Engineer: This site mixes acidic and polar side chains with leucine, valine and tyrosine, so a binder must cover greasy patches while satisfying their polar neighbours. The target is a gammaproteobacterial co-chaperone DjlA N-terminal domain-containing protein, and the binder is an antibody Fv.

Target: MFESLKHWLETLDKESQLFEHTDSEVIHVALASLLYHVISVDGIENNREKREFKLIMANEFHLSEQQIMTLYVYVKNLKSDLQSDLLTVNSYLKDNPNLRMTLMSKLNQLIGVDGVNNEELNIFYQAMKVIFPDVAKQLTDR

Starting binder: VH: QVQLVQSGAEVKKPGASVKVSCKASGYTSTLDYVHWVRQAPGQGLEWMGYILPSVGYTKYNEKFKGKATMTSDTSASTAYMELSSLRSDDTAVYYCARPSILRPGKRNYWGQGTTVTVSS VL: DIVMTQSPSTLSASVGDRVTITCKASQSIYKFLAWYQQKPGKAPKLLISDATKLQSGVPSRFSGSGSGTEFTLTISSLQPDDFATYFCQQYQSDSTTFGQGTKLEIK

Computed backbone of the complex, before any changes:
């Protein structure tokens, strides 16, 4: 199950951008909040995951450190619902399979920074259920 | 269309404190921060720090830690900067600025400045 | 902190001259640089954002160039209204910083 997902993710371009040329506050907040759910899932924020958060946001939106830290502080205090953040991000992917795959690759990059734990895997599966419902069904159905 | 209006000029004696206000009118974003910038007479611009009013987060230039205190009142759309234990070298014009988080160059608003004069 | 070194500190020029002001960052700031014009008793006015993007209402004789660590403000044909002090500002880091300024004086 997890190995099939890893193989699928290996086919993705890890340097792809999701939301080129957008200044929508909604998607910036939603993506930052989604990534923050991964960072904070076990109640411990670490510097490696924080650095990976910064790299993803900088690459995706061409943000300065100042902008990224502002978003980080904001979403840390926002305490938004994971499902709501996923739905928002998914709506901006516009049913584009390549963008959907790119999002899952970026989540996998963040999850893998310090080794994978069960809480992070659960967030990943919840993301897959929203973004790739057909793939999620195939991985769990027999 | 944001306008930033600052409180009026202040003349203070050494050892006093002063609280400068910066009121925004017009639309603002919850992600917009308020920067405070100092300009001593004949000198350049010196960043003092910022506040993110939506969550009360502050970042200070190390030089001004313990000297400046930044607060906000979100219901009044007003940011404040208080200077304590004033000295003559605190004489300066103090500006607030509200850059846009997403497009800092497109929405870069400045207050008119507040002159603080500290004299014995 | 990212140190912004601006040169020259003072520049004397005549109306019609082409002038260039430079700004060096102590480390890469990518494109996150602004140029301001300030006249006595007034707040700074934003001229250029993201190194090259001219602000609305700013005359086209102003232009910005550069990326990374070296940046240039150019005024192609100096006008009487352009005699002022010019500042660069980096906003890459969480602790934004300004250059020390360039005073542009009539020769």
């Amino acid at each position: 199950m997890f190995e099939s997902l890893k193989h699928w993710l290996e086919t993705l371009d890890k340097e792809s951008q999701l939301f080129e040329h957008t200044d929508s506050e909604v998607i910036h907040v939603a993506l930052a909040s989604l990534l923050y759910h991964v960072i904070s899932v076990d109640g411990i924020e670490n510097n490696r995951e924080k650095r990976e958060f910064k790299l993803i946001m900088a690459n995706e939106f061409h943000l300065s450190e100042q902008q990224i830290m502002t978003l980080y502080v904001y979403v840390k205090n926002l305490k938004s619902d994971l499902q709501s953040d996923l739905l928002t991000v998914n709506s901006y992917l516009k049913d584009n399979p390549n963008l959907r795959m790119t999002l899952m690759s970026k989540l996998n990059q963040l999850i893998g920074v310090d080794g994978v734990n069960n809480e992070e895997l659960n967030i990943f599966y919840q993301a897959m259920k929203v973004i790739f419902p057909d793939v999620a069904k195939q991985l769990t159905d027999r | 269309q944001v306008q930033l209006v600052q409180s009026g000029a202040e003349v203070k004696k050494p050892g006093a404190s002063v609280k400068v206000s910066c009121k925004a009118s017009g639309y603002t974003s919850t992600l917009d921060y308020v920067h405070w910038v100092r300009q001593a007479p004949g000198q350049g611009l010196e960043w003092m720090g910022y506040i993110l009013p939506s969550v009360g987060y502050t970042k200070y230039n190390e030089k001004f830690k313990g000297k400046a205190t930044m607060t906000s009142d979100t219901s009044a759309s007003t940011a404040y900067m208080e200077l304590s234990s004033l000295r003559s070298d605190d004489t300066a014009v103090y500006y607030c600025a509200r850059p846009s988080i997403l497009r800092p160059g497109k929405r870069n608003y400045w207050g008119q400045g507040t002159t603080v004069t500290v004299s014995s | 902190d990212i140190v912004m070194t601006q040169s020259p500190s003072t520049l004397s020029a005549s109306v019609g001259d082409r002038v260039t002001i430079t700004c060096k960052a102590s480390q890469s700031i990518y494109k996150f640089l602004a140029w301001y014009q300030q006249k006595p008793g007034k707040a700074p006015k934003l001229l250029i954002s993201d190194a090259t993007k001219l602000q609305s209402g700013v005359p086209s004789r102003f232009s910005g160039s550069g990326s990374g660590t070296e940046f240039t403000l150019t005024i192609s044909s100096l006008q009487p209204d352009d005699f002022a002090t010019y500042f660069c500002q980096q906003y890459q880091s969480d602790s934004t910083t300004f250059g020390q300024g360039t005073k542009l004086e009539i020769k």

Analyst: The complexes are modelled and the binding outcomes predicted from them, not measured. HC and LC mark the binder's heavy and light chains, each numbered sequentially; unprefixed residues are the target's.

Engineer: How does LC Asp94→Asn + LC Thr96→Ser alter recognition of the target?

Analyst: Predicted recognition improves, making this the working design. LC Asp94 only brushes the target, whereas LC Asn94 makes a backbone hydrogen bond to Gln66 and rests against Met69. Removing a negative charge near Glu65 may help. LC 96 grazes Gln66 either way.

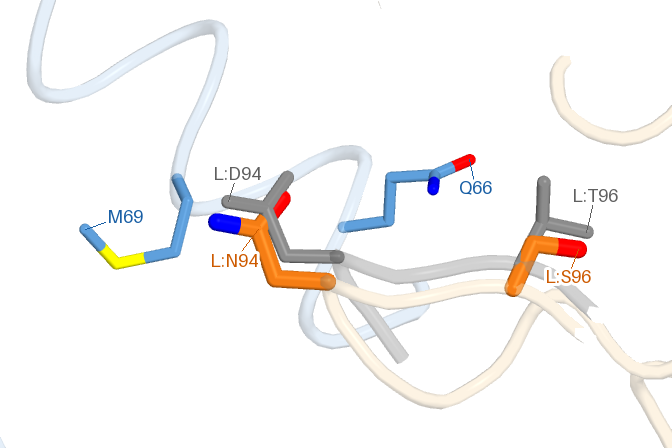
LC Asp94→Asn + LC Thr96→Ser near Gln66 and Met69, with old side chains gray, new ones orange and target residues blue. Only one of the repeated predictions is pictured each time, with dashes for its possible hydrogen bonds; a bond that most other predictions lack is treated as absent in the text.

Engineer: If built, would HC Tyr33→Phe + HC Tyr57→Ala + LC Gln92→Arg + LC Asn94→Glu beat the working design?

Analyst: Probably not; it is predicted to fall far short. No reliable complex emerges. Losing HC Tyr57's ring against Val73, or restoring an acid at LC 94, could contribute.

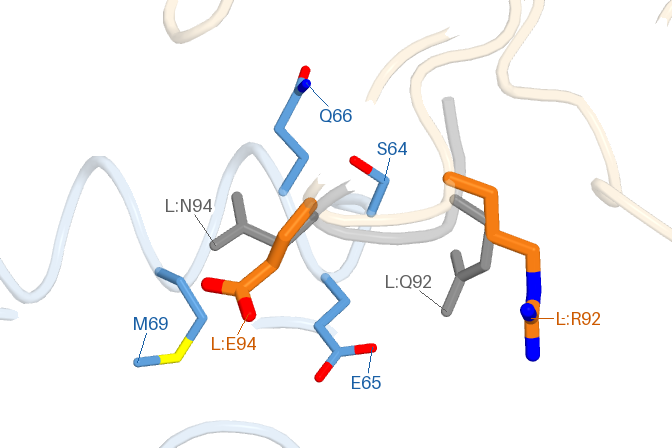
LC Asn94→Glu + LC Gln92→Arg near Glu65, Gln66 and Met69.

Engineer: True or false: HC Tyr33→Ile + LC Ser93→Gly binds less tightly than the working design.

Analyst: False; predicted binding tightens, and both substitutions stay. HC 33 gives up its hydrogen bond to Gln66, but HC Tyr50 gains one to Thr70, HC Ser100 gains one to Glu25, and HC Leu52 meets Tyr74. LC Gly93 retains the backbone bond to Gln66. Smaller residues may let neighbouring loops settle better.

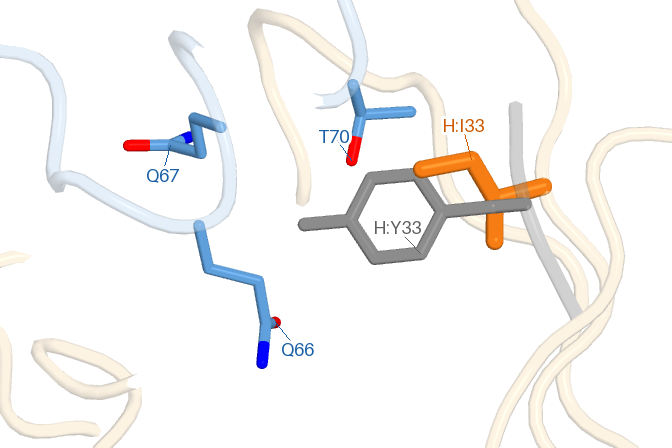
HC Tyr33→Ile near Gln66, Gln67 and Thr70.

Engineer: Does HC Gly56→Pro + LC Gln92→Glu leave affinity intact?

Analyst: No, predicted affinity drops sharply, with no dependable pose. HC Gly56 has no stable contact and LC Gln92 only skims the target, so lost contacts explain little. Proline may distort the HC loop.

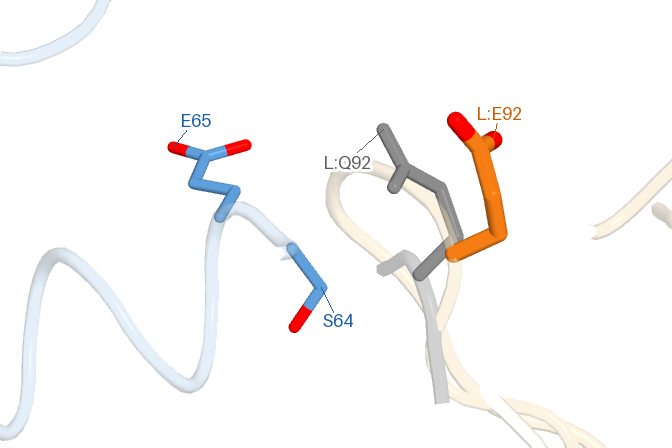
LC Gln92→Glu near Ser64 and Glu65.

Engineer: Suppose someone swaps in HC Ser54→Asp + HC Val55→Asn + HC Pro99→Gln + LC Gln92→Glu. Is that an upgrade?

Analyst: Yes, a predicted upgrade, and the new working design. HC 55 still lies against Asn77, and the other three make little or no contact. HC Lys106 reaches Glu25, while HC Ile101 and HC Arg103 each lose a hydrogen bond, leaving the gain unexplained. LC Glu92 is tolerated here, which points to proline as the previous mutant's problem.

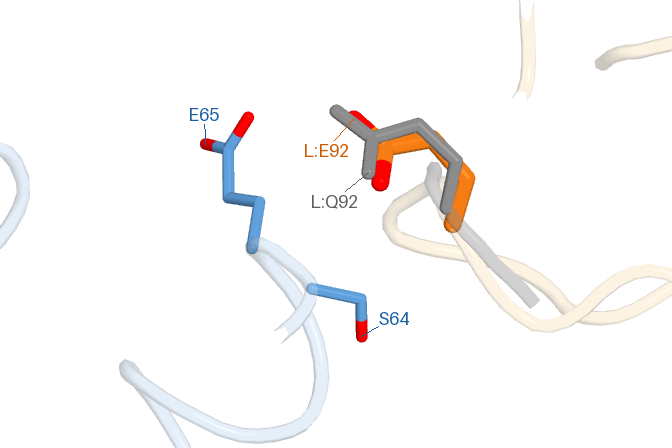
LC Gln92→Glu beside Ser64 and Glu65.

Engineer: Does HC Ser100→Asp + HC Ile101→Asp + HC Leu102→Phe enhance binding?

Analyst: No, it greatly reduces predicted binding, and the pose is uncertain. In the working design, HC Ser100 bonds to Glu25, while HC Ile101 and HC Leu102 cover Leu71. The aspartates would plausibly repel Glu25 and bury charge against a hydrophobic patch.

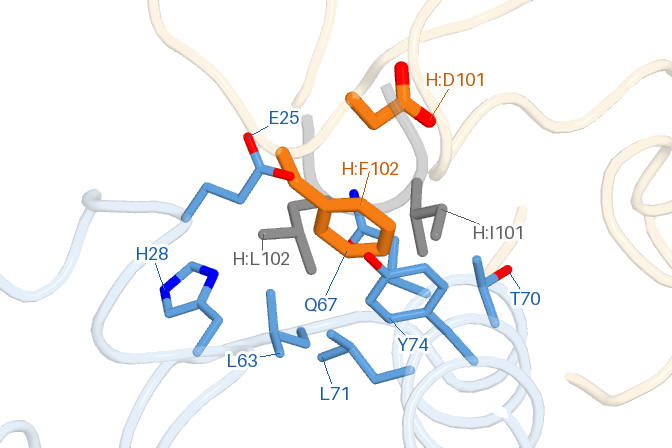
HC Leu102→Phe + HC Ile101→Asp near Glu25, Leu71 and Tyr74.

Engineer: What does HC Ser100→Lys + HC Arg103→Leu + LC Gly93→Ala do to recognition?

Analyst: Modelled recognition worsens greatly, without a trustworthy complex. Leucine cannot reproduce HC Arg103's salt bridge to Asp23, though crowding from the other substitutions could also matter.

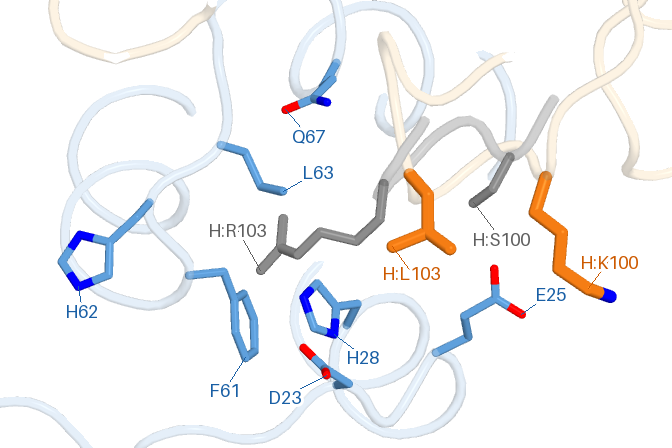
HC Arg103→Leu + HC Ser100→Lys, overlaid on the earlier pose, near Asp23, Glu25 and Phe61.

Engineer: Would HC Arg107→Ser + LC Ser96→Gly, once built, outbind the working design?

Analyst: Probably not; it falls short in the prediction. HC Arg107's salt bridge to Glu25 disappears, as does HC Lys106's contact there. LC 96 still grazes Gln66, so lost charge pairing seems the likelier cause.

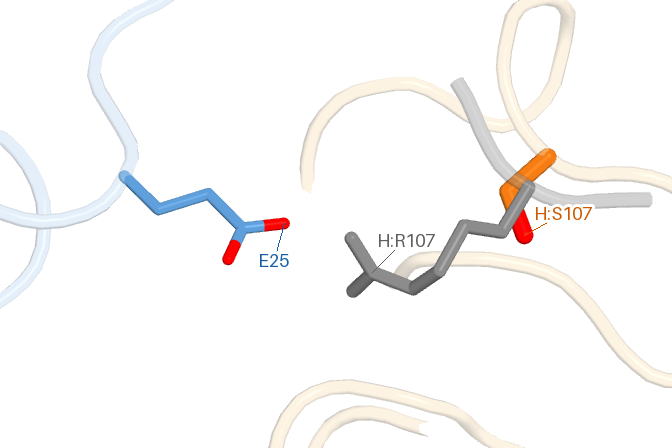
HC Arg107→Ser near Glu25.

Engineer: True or false: HC Tyr57→Pro + HC Leu102→Phe + HC Arg107→Pro + LC Tyr91→His weakens binding.

Analyst: True, predicted binding is far weaker, and the mutant cannot be placed reliably. The original residues engage Val73, Leu71, Glu25 and Ser64, so several anchors may suffer together. The prolines could also bend their loops.

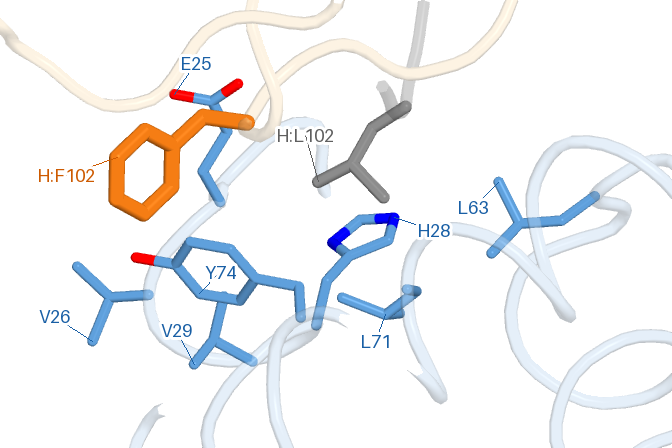
HC Leu102→Phe, overlaid on the earlier pose, near Glu25, His28 and Leu71.

Engineer: Is affinity intact after HC Ile101→Tyr + HC Leu102→Phe + HC Arg103→Met + LC Tyr91→Gln?

Analyst: No, computed affinity falls steeply. The pose shifts: HC Tyr101 bonds to His28, but HC Phe102 keeps only Glu25, where leucine also reaches His28, Leu63, Gln67 and Leu71. HC Met103 loses the links to Asp23 and Phe61. The larger rings may not fit the original arrangement.

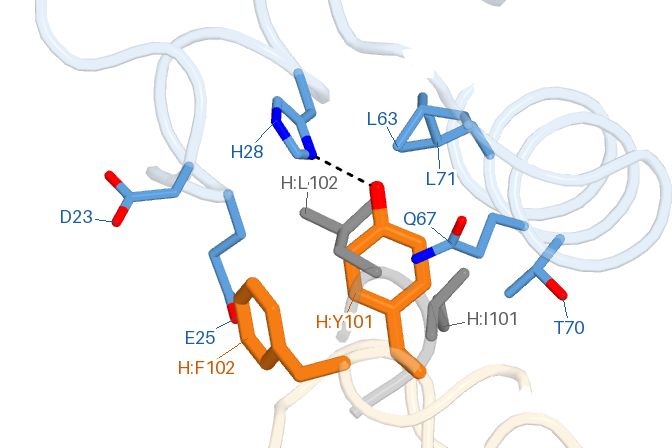
HC Ile101→Tyr + HC Leu102→Phe near Glu25, His28 and Leu71.

Engineer: Would swapping in HC Tyr57→Val + LC Tyr91→Asn + LC Glu92→Asn be an upgrade?

Analyst: No, a predicted downgrade. HC 57 still meets Val73, LC 91 keeps its backbone bond to Ser64, and LC 92 remains peripheral. Packing is lost elsewhere, at Tyr74, Thr70 and Glu25, suggesting an indirect loosening.

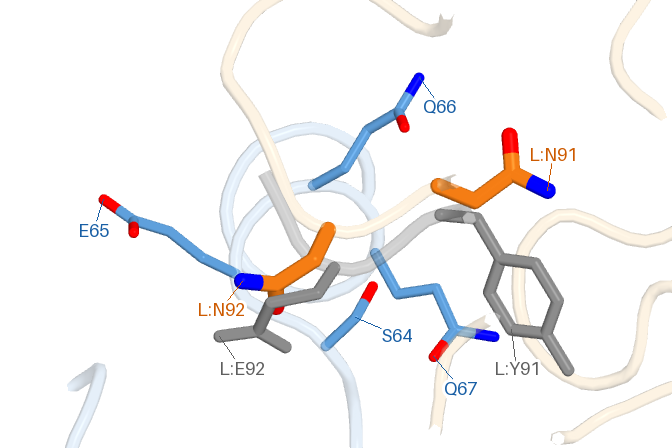
LC Tyr91→Asn + LC Glu92→Asn near Ser64 through Gln67.

Engineer: Does the HC Tyr50→Gln + HC Leu52→Phe mutant enhance binding?

Analyst: No, modelled binding is much reduced, with no convincing pose. HC Tyr50 both packs against and hydrogen-bonds to Thr70, and HC Leu52 touches Tyr74. Glutamine may not fill that double role, and phenylalanine may crowd the helix.

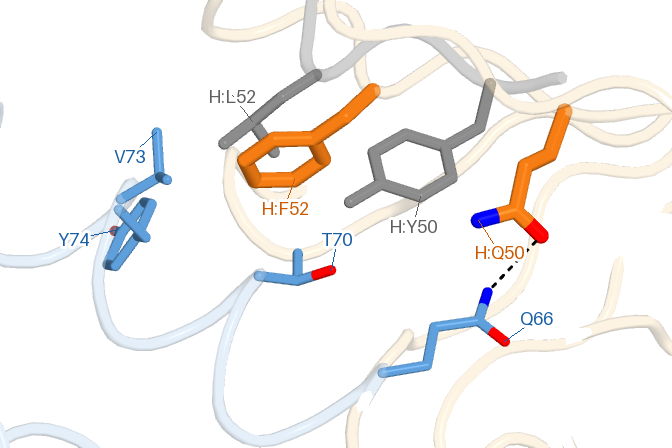
HC Leu52→Phe + HC Tyr50→Gln near Thr70, Val73 and Tyr74.

Engineer: How does recognition change with HC Thr30→Pro + HC Lys106→Glu?

Analyst: It is predicted to worsen. Proline forfeits HC Thr30's hydrogen bond and packing with Tyr74. HC Glu106 puts negative charge beside Glu25, where lysine otherwise rests, and HC Arg103 loses its bridge to Asp23. Either substitution could be responsible.

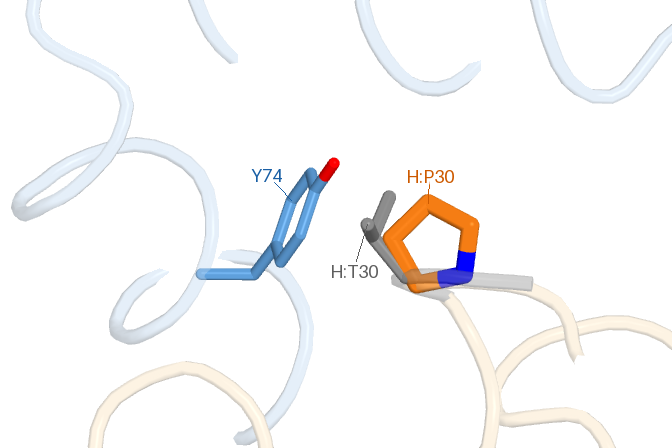
HC Thr30→Pro near Tyr74.

Engineer: Assuming it were built, would HC Leu31→Val + HC Leu52→His + LC Phe32→His + LC Glu92→Leu beat the working design?

Analyst: Probably not; expected binding is far poorer, and the pose is unresolved. Both original leucines contact Tyr74, while LC Phe32 covers His62 through Ser64. Shorter or more polar replacements probably weaken that packing.

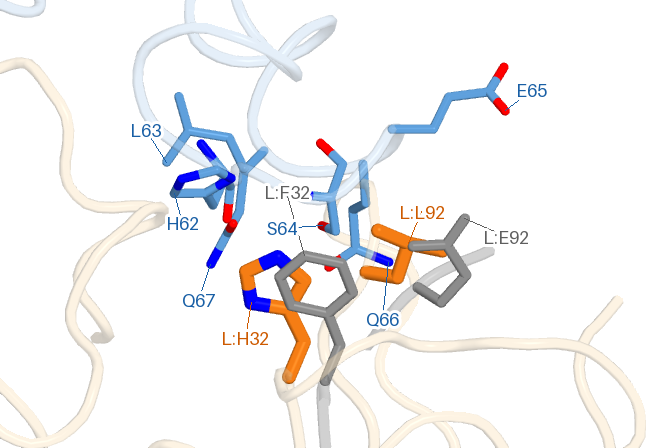
LC Phe32→His + LC Glu92→Leu, overlaid on the earlier pose, near His62 through Gln67.

Engineer: True or false: LC Tyr30→Lys + LC Thr52→Ser + LC Gln55→Glu loosens binding.

Analyst: False; it is predicted to bind more tightly and becomes the working design. None of these positions holds a stable contact before or after. However, LC Glu92 gains a hydrogen bond to Glu65's backbone, and LC Ser96 one to Gln66, so the benefit appears indirect.

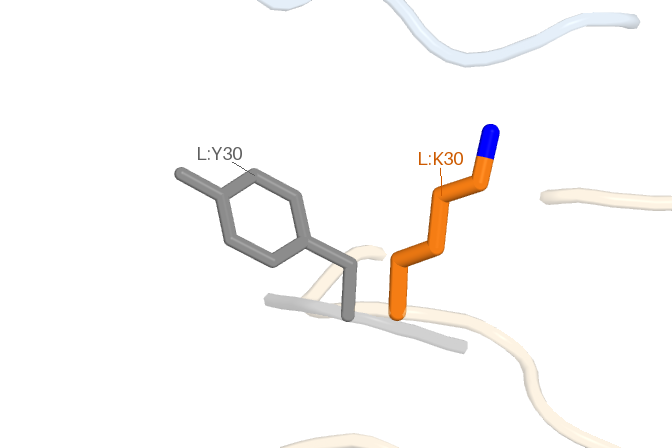
LC Tyr30→Lys, with no target residue close enough to draw.

Engineer: Does HC Tyr57→Phe + HC Arg103→Pro + HC Lys106→Arg + LC Glu92→Phe preserve affinity?

Analyst: No, predicted affinity drops heavily. Proline removes HC Arg103's bonds to Asp23, His28 and Phe61, and LC Phe92 loses those to Glu65 and Gln66. HC Phe57 still meets Val73. HC Arg106 forms its own salt bridge to Asp23, apparently too little compensation.

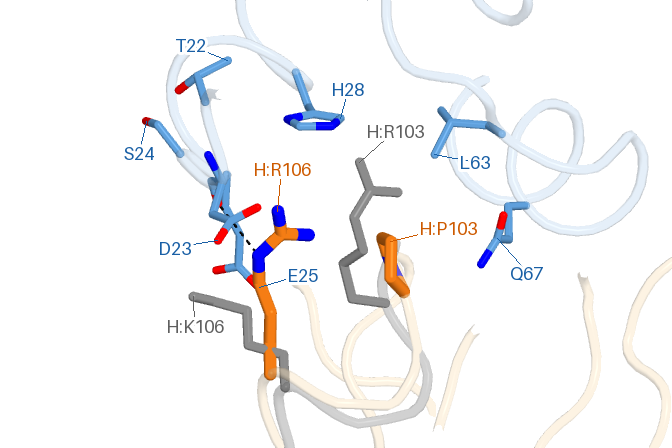
HC Arg103→Pro + HC Lys106→Arg near Asp23, Glu25 and His28.

Engineer: Which design is best overall?

Analyst: The working design completed by LC Tyr30→Lys + LC Thr52→Ser + LC Gln55→Glu, predicted to bind far better than the start.

Final binder: VH: QVQLVQSGAEVKKPGASVKVSCKASGYTSTLDIVHWVRQAPGQGLEWMGYILPDNGYTKYNEKFKGKATMTSDTSASTAYMELSSLRSDDTAVYYCARQSILRPGKRNYWGQGTTVTVSS VL: DIVMTQSPSTLSASVGDRVTITCKASQSIKKFLAWYQQKPGKAPKLLISDASKLESGVPSRFSGSGSGTEFTLTISSLQPDDFATYFCQQYEGNSSTFGQGTKLEIK

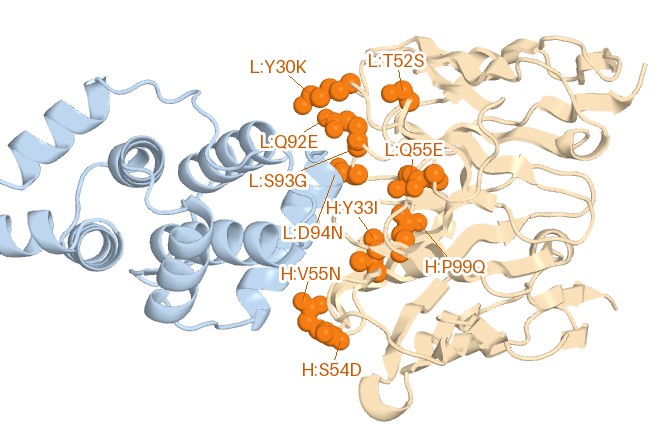
The final complex, target pale blue and binder pale orange, with side chains that differ from the start as orange spheres.

Engineer: What does this target want from a binder?

Analyst: Substitutions come in groups, so individual preferences are inferred. The predictions favor positive charges and hydrogen-bond donors facing Asp23 and Glu25: HC Arg103, HC Lys106, HC Arg107 and HC Ser100. They favor aliphatic packing around Leu71 and Tyr74 from HC Leu31, HC Leu52, HC Ile101 and HC Leu102, flanked by hydrogen bonds from HC Thr30 and HC Tyr50. Aromatic HC Tyr57 and LC Phe32 cover Val73 and Leu63, while the backbone of LC 91 through 93 holds Ser64 and Gln66.

They disfavor acids at HC 100, HC 101 and HC 106, phenylalanine at HC 102, replacing HC Arg103 or LC Tyr91, and new prolines in the HC binding loops.